# Fitting a minibinder to a DUF7770 protein

Let's begin with an arginine on a loop of our target, a DUF7770 domain-containing protein from Gloeophyllaceae. Its side chain offers a positive charge, hydrogen bond donors and a flat face, in a site that also includes histidine-bearing strands and several other loops.

Here is the target: MESYPEPVLDDRTSDIRDKPLSSVTIWCTSGNLHHWISSYKLVDQIVVAPKQTIAGISMNMHQPLEHEFHTGEETNLFGSLHIHLRTAEKGLVSRRSGVLEEIKFLCTITVRDIVDLVLAERRQYYMFSPLGSGCLYWQLQLLRAYVSKGWIKGTDVDKAIGSIEKYAKENEAKVPFPPVEGQFYDPPM

And our starting minibinder, 66 residues long: MTEEEKKKKILEILKEVAKEMGVPEEQYDLLEEFVDFDGDHIFVKQIKDKSDRKIASKIVKEAEKR

Every structure and binding effect here comes from computation rather than measurement. In each trial, a script makes mutations in the best design so far, which we call the reference. Mutated residues always belong to the binder, and the partners they touch belong to the target.

## Trial 1: D40E/Q46Y

We start in the binder's loops, where Asp40 forms a salt bridge with target Lys90 and Gln46 rests against Phe128. The D40E/Q46Y form is predicted to perform far worse than the reference. No reliable pose emerges. Both side chains grow, so crowding is possible. We keep the starting design.

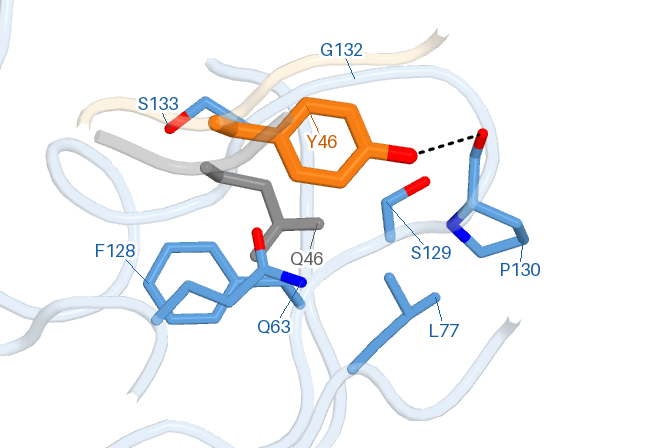
Q46Y near target Phe128 and Ser133, with the old side chain gray, the new one orange and target residues blue. Each close-up shows one of several predicted models, with close polar atoms joined by dashes; some don't hold up in repeat predictions, and the text doesn't count them.

## Trial 2: F43D/V60A

Phe43, on the binder's second strand, lies against target His35, Ile37 and His62, while Val60, on the third helix, meets Leu65. This variant fares far worse than the reference in prediction, and cannot be placed with confidence. Both mutations remove nonpolar surface, and burying aspartate's charge is probably costly.

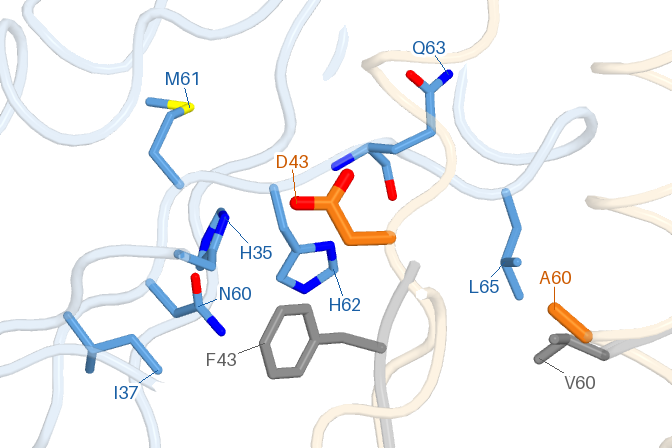
F43D/V60A laid onto the earlier pose, near target His35, Ile37, His62 and Leu65.

## Trial 3: E4P/I47K

Glu4, in the first helix, pairs with target Arg96, and loop residue Ile47 grazes Gln63. After E4P/I47K, predicted binding deteriorates sharply, leaving no dependable pose. Proline cannot make the salt bridge and may disturb the helix, though the new lysine could also contribute.

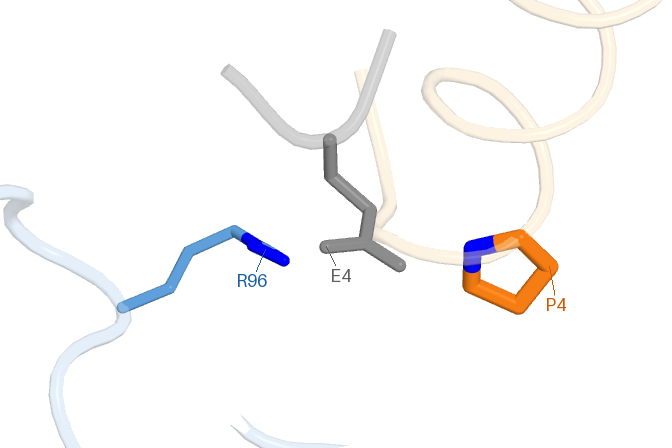
E4P laid onto the earlier pose, beside target Arg96.

## Trial 4: D38V/K54R

Loop residue Asp38 holds target Arg86 through a salt bridge and a backbone hydrogen bond. Lys54, on the third helix, has no regular partner. In this variant, the binder's modelled hold is much weaker, and its position is uncertain. Losing the charge facing Arg86 is a plausible cause.

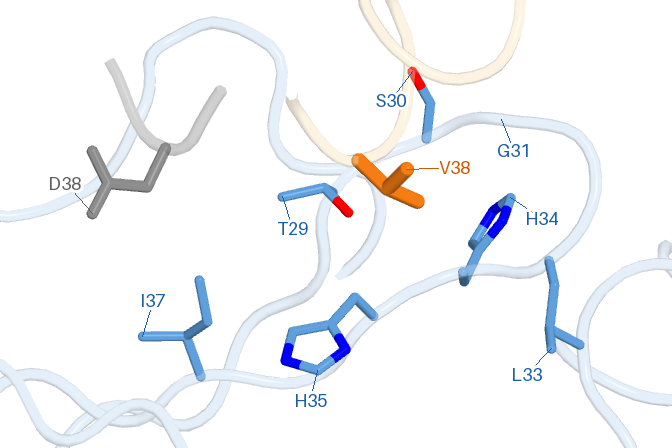
D38V laid onto the earlier pose, with target Thr29, His35 and Ile37.

## Trial 5: K7F/E64K

Lys7, on the first helix, puts a positive charge near target Arg96. Glu64, on the third, just brushes Leu65. The K7F/E64K form is predicted to perform far better than the reference, and replaces it.

Phe7 now lies against Arg96, Lys64 leans on Leu65, and binder Ser57 gains a hydrogen bond to target Gln63. Exchanging charge repulsion for an aromatic ring, a good partner for arginine's flat face, probably helps, although we cannot separate the two mutations.

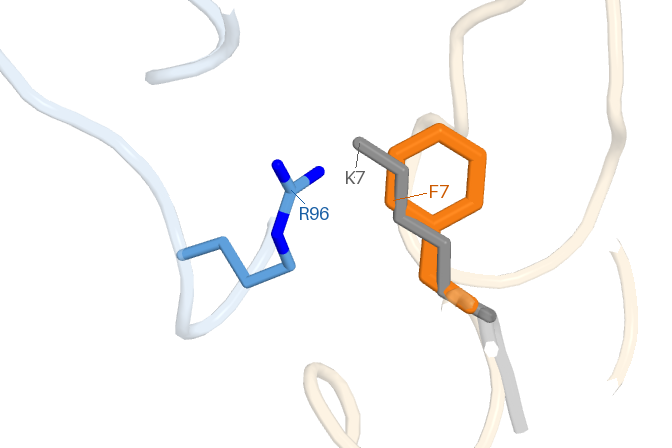
K7F beside target Arg96.

## Trial 6: Q27K/K48P

Gln27, on the second helix, makes no lasting contact, while loop residue Lys48 touches target Leu131. This variant performs better than the reference in prediction, so we carry both mutations forward. Lys27 stays unengaged, and Pro48 only skims Pro130 and Gly132. The contacts don't explain the gain; perhaps proline steadies the loop.

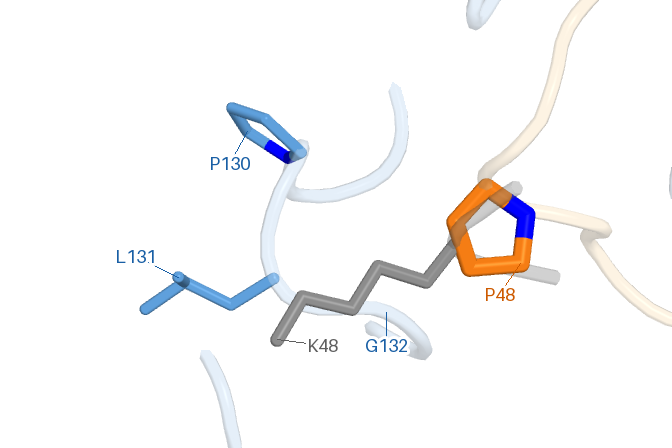
K48P beside target Pro130, Leu131 and Gly132.

## Trial 7: K45F/Q46N/D52F/K61E

Loop residue Lys45 hydrogen bonds to the backbone of target Leu33 and touches His35, while Gln46 meets Phe128. On the third helix, Asp52 has no steady partner and Lys61 pairs with Glu66. After these mutations, computed binding deteriorates greatly.

Phe45 touches Leu33 and His35 without the hydrogen bond, Asn46 shifts to Gly132, and neither Phe52 nor Glu61 engages. Binder Val44, Arg53 and Ser57 also lose contacts with target Gln63. The lost polar interactions may add up, and the reference stays.

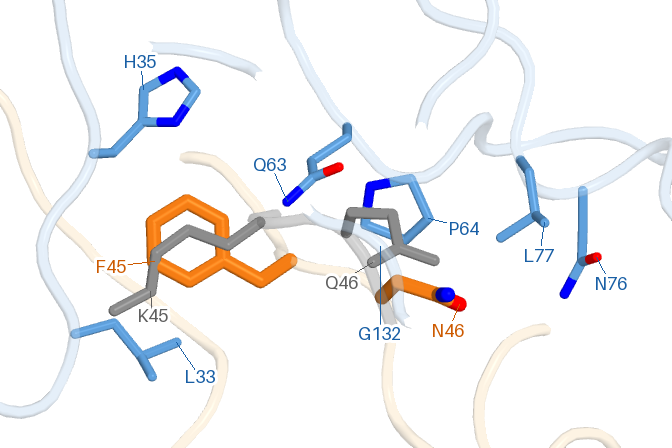
K45F/Q46N among target Leu33, His35, Gln63 and Gly132.

## Trial 8: D36E/H41P/F43L/I55K

Asp36, on the first strand, hydrogen bonds to target Thr29 and pairs with Arg96. Loop residue His41 touches His84, Phe43 covers the patch around Ile37, and helical Ile55 has no regular partner. In this variant, the binder's predicted hold is far weaker, with no trustworthy pose. Altering both strands and their connecting loop may distort the binding surface.

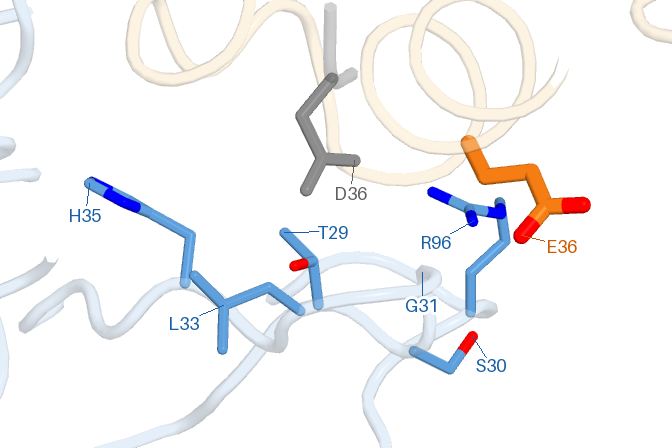
D36E laid onto the earlier pose, near target Thr29, His35 and Arg96.

## Trial 9: I13K/Q46D/R53Q/A56V

Helical residues Ile13 and Ala56 make no steady target contact. Gln46 meets Phe128, and Arg53, on the third helix, touches Gln63 and hydrogen bonds to the backbone of Asn76. This form is predicted to perform better than the reference, and we keep all four mutations.

Asp46 retains Phe128 and adds a hydrogen bond to the backbone of Ser133. Gln53 preserves the Asn76 bond and adds one to Gln63. Binder Pro48 and Lys50 now engage Asn76 too, while Lys13 and Val56 remain unengaged. Shorter polar side chains may fit these target loops more closely, though no mutation is tested alone.

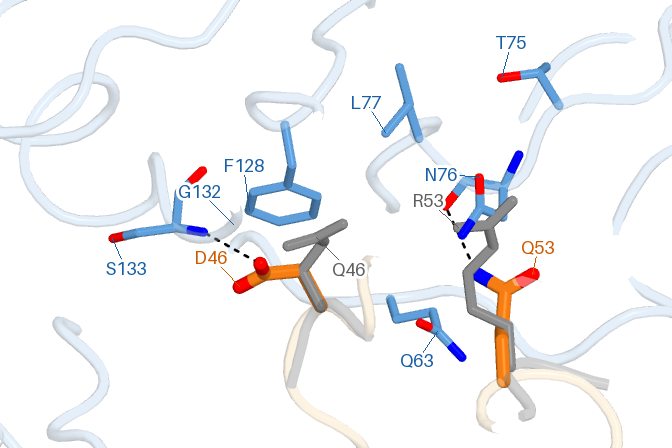
Q46D/R53Q among target Gln63, Asn76, Phe128 and Ser133.

## Trial 10: K45N/I47F

Lys45 contacts target Leu33 and His35. Ile47 by now rests on Gln63 and bonds to it through its own backbone. This variant does far worse than the reference in prediction.

Asn45 hydrogen bonds to both of lysine's partners, but Phe47 leaves Gln63 and scarcely reaches Leu33 and Gly132. Binder Val44 loses its backbone bond to Gln63, and Pro48 and Gln53 lose their bonds to target Asn76. The loop seems displaced, perhaps by the bulky ring.

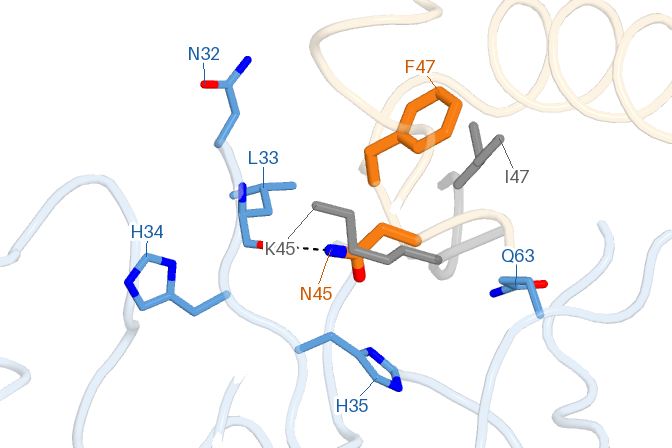
K45N/I47F near target Leu33, His35 and Gln63.

## Trial 11: H41F/P48K

His41 sits against target His84. Pro48 touches Gly132, and its backbone bonds to Asn76. After H41F/P48K, predicted binding deteriorates severely, and no convincing pose remains. Earlier designs dock with Lys48, so suspicion falls on losing histidine's polar ring, though proline may matter more in the present loop.

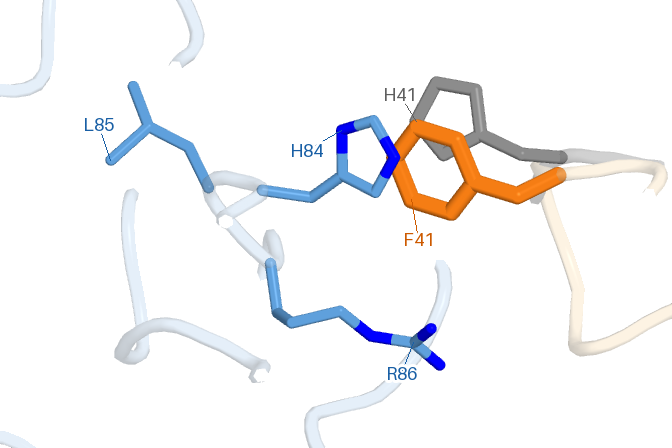
H41F laid onto the earlier pose, beside target His84, Leu85 and Arg86.

## Trial 12: F7K/H41Y/D46I/Q53H

Here Phe7 meets target Arg96, His41 meets His84, Asp46 contacts Phe128 and Ser133, and Gln53 bonds to Gln63 and Asn76. In this variant, the binder's computed hold is much weaker, and its placement is unresolved. Renewed repulsion at Arg96 and the loss of aspartate's hydrogen bonding could both contribute.

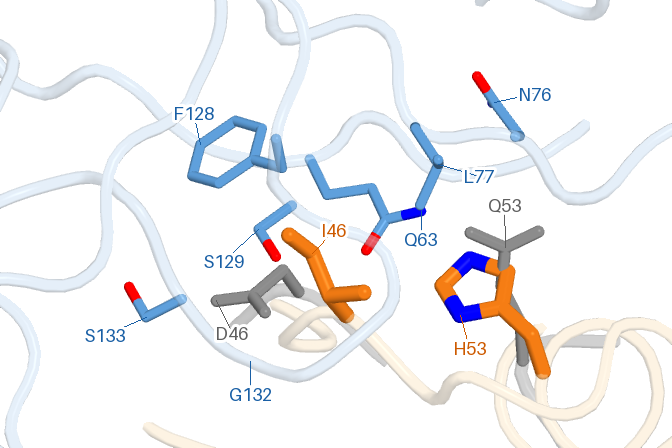
D46I/Q53H among target Gln63, Asn76, Phe128 and Ser133.

## Trial 13: V44M/I47L

Val44, on the second strand, and Ile47 both touch target Gln63 and bond to it through their backbones. The V44M/I47L form is expected to perform far worse than the reference.

Met44 keeps the backbone bond but leans on Leu65, Leu47 moves to Leu33, and contacts with target Asn32 and Asn76 drop away. Both replacements are still hydrophobic, so shape probably matters: valine and isoleucine branch right beside the backbone.

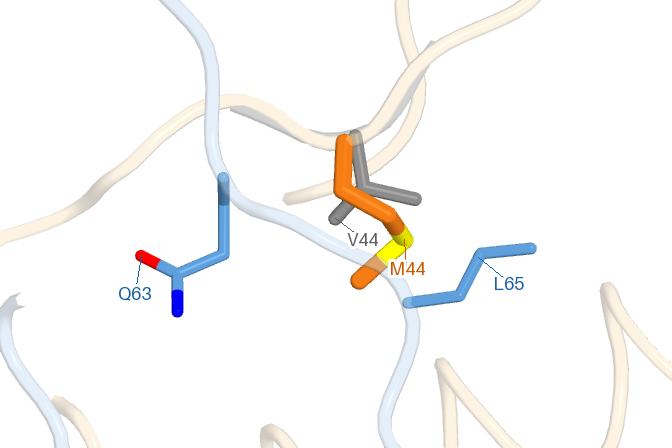
V44M beside target Gln63 and Leu65.

## Trial 14: E3D/V60I

Glu3, on the first helix, hydrogen bonds along target Ser94, Arg95 and Arg96, and forms a salt bridge with Arg95. Val60 touches Leu65. This variant performs worse than the reference in prediction.

Asp3 lacks the salt bridge and the bond to the Arg96 backbone, plausibly because it is shorter. Ile60 still meets Leu65, but binder Ser57 loses its bond to Gln63, so either mutation could matter.

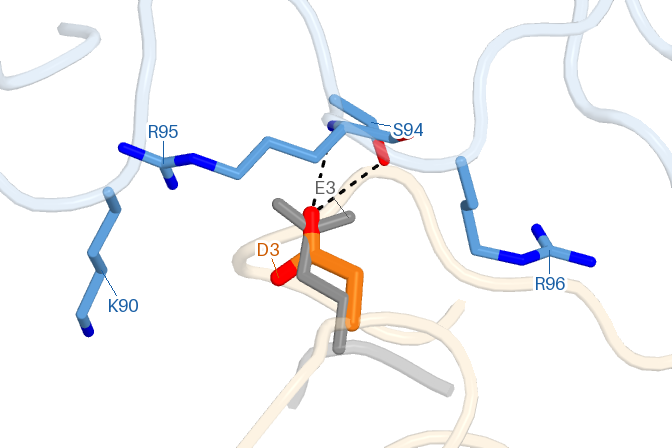
E3D near target Ser94, Arg95 and Arg96.

## Trial 15: F43T/V44T

Back on the second strand, Phe43 covers target His35, Ile37 and His62, and Val44 pairs with Gln63. After F43T/V44T, modelled binding deteriorates steeply, with no credible pose to inspect. Threonine suits strands, so the likelier trouble is the missing ring or the added polarity.

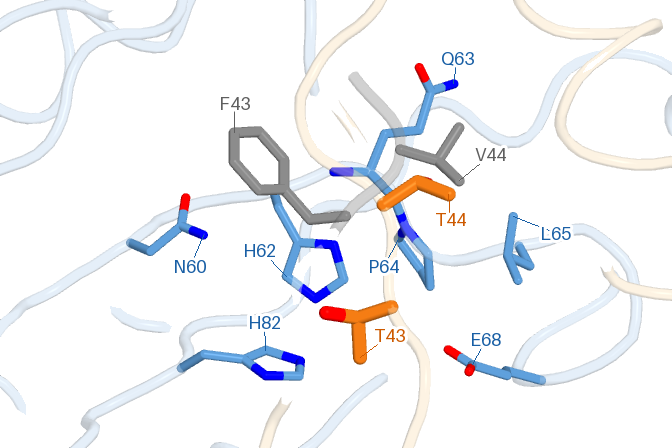
F43T/V44T near target His62, Gln63 and Leu65.

## Trial 16: E4N/F7E

Both positions face target Arg96, Glu4 with its charge and Phe7 with its ring. In this variant, the binder's predicted hold is far weaker.

Asn4 touches Arg96 and Glu7 takes over the salt bridge. Binder Asp38 gains contacts, but Glu3 loses packing against Arg95 and Arg96, and binder Lys6 approaches the like-charged target Lys90. Apparently, a relocated salt bridge cannot replace the acid and ring together.

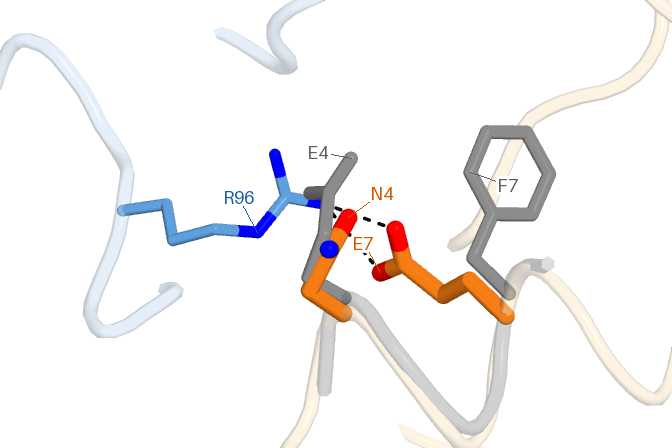
E4N/F7E beside target Arg96.

## Trial 17: D38Q/D49Q

Asp38 pairs with target Arg86, while loop residue Asp49 hardly reaches Asn76. The D38Q/D49Q form is predicted to perform far worse than the reference, and finds no reliable pose. Glutamine, like valine earlier, is uncharged, which suggests that position 38 needs its acid, though neither trial isolates it.

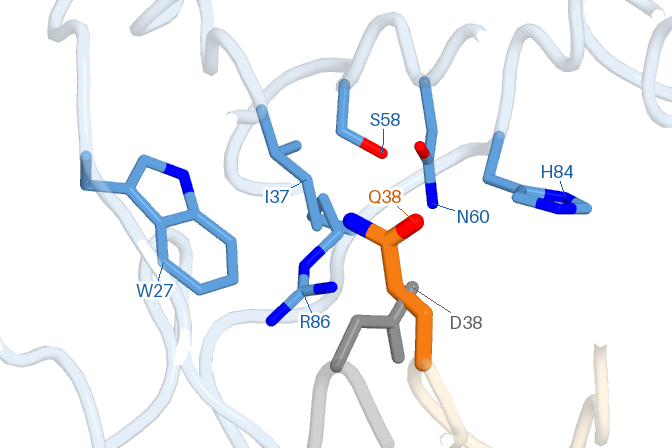
D38Q laid onto the earlier pose, near target Trp27, His84 and Arg86.

## Trial 18: D36E/V44G

Asp36 engages target Thr29 and Arg96, and Val44 lies along Gln63. This variant fares far worse than the reference in prediction.

Glu36 keeps the salt bridge but loses the Thr29 hydrogen bond, and Gly44 loses the backbone pairing. Binder Ile47 and Gln53 also give up contacts with Gln63, though Lys64 gains a salt bridge to target Glu66. Glycine's flexibility may loosen the strand.

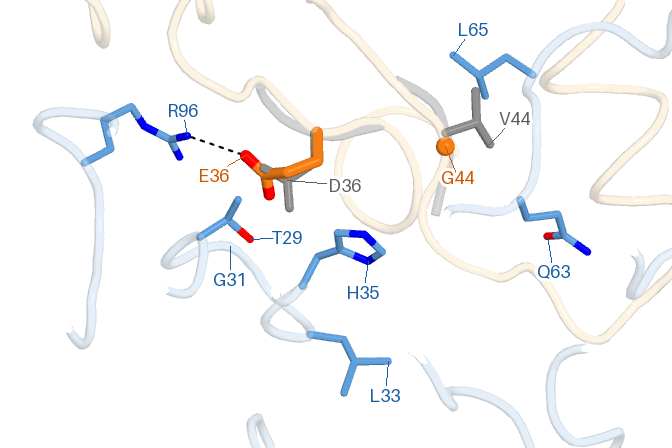
D36E/V44G with target Thr29, Gln63, Leu65 and Arg96.

## What this target wants

Our best design comes from trial 9. It carries K7F/I13K/Q27K/Q46D/K48P/R53Q/A56V/E64K and is predicted to bind far better than the start.

Here is its sequence: MTEEEKFKKILEKLKEVAKEMGVPEEKYDLLEEFVDFDGDHIFVKDIPDKSDQKIVSKIVKEAKKR

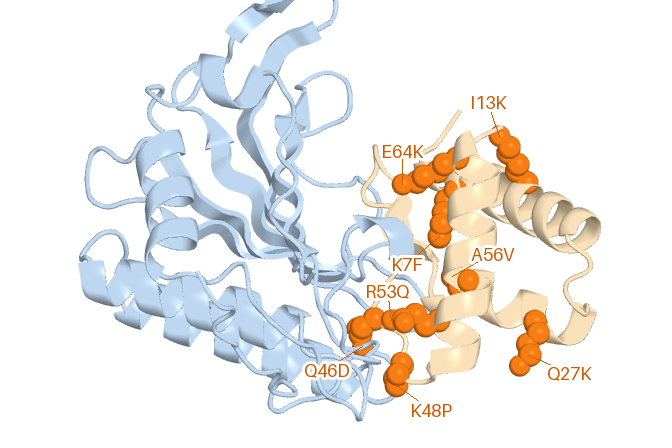
The final complex, with the target pale blue, the binder pale orange and side chains that differ from the start as orange spheres.

Because the mutations always come in groups, our lessons are inferences. Around target Arg95 and Arg96, the predictions favor glutamates at binder positions 3 and 4, aspartate at 36 and an aromatic ring at 7. They also favor keeping binder Asp38 and Asp40 opposite Arg86 and Lys90, and His41 against His84.

At the center, they favor binder Phe43 on target His35, Ile37 and His62, with the branched Val44 and Ile47 presenting their backbones to Gln63 and Lys45 reaching Leu33. Toward target Ser133 and Asn76, they favor compact polar residues, Asp46 and Gln53, with a rigid Pro48. Binder Val60 supplies a small nonpolar partner for Leu65.

Finally, the predictions argue against a charge of either sign at binder position 7, a neutral residue at 38, losing the ring at 43, or reshaping 44 and 47. Even conservative swaps deserve care, since length and branching appear to count alongside chemistry.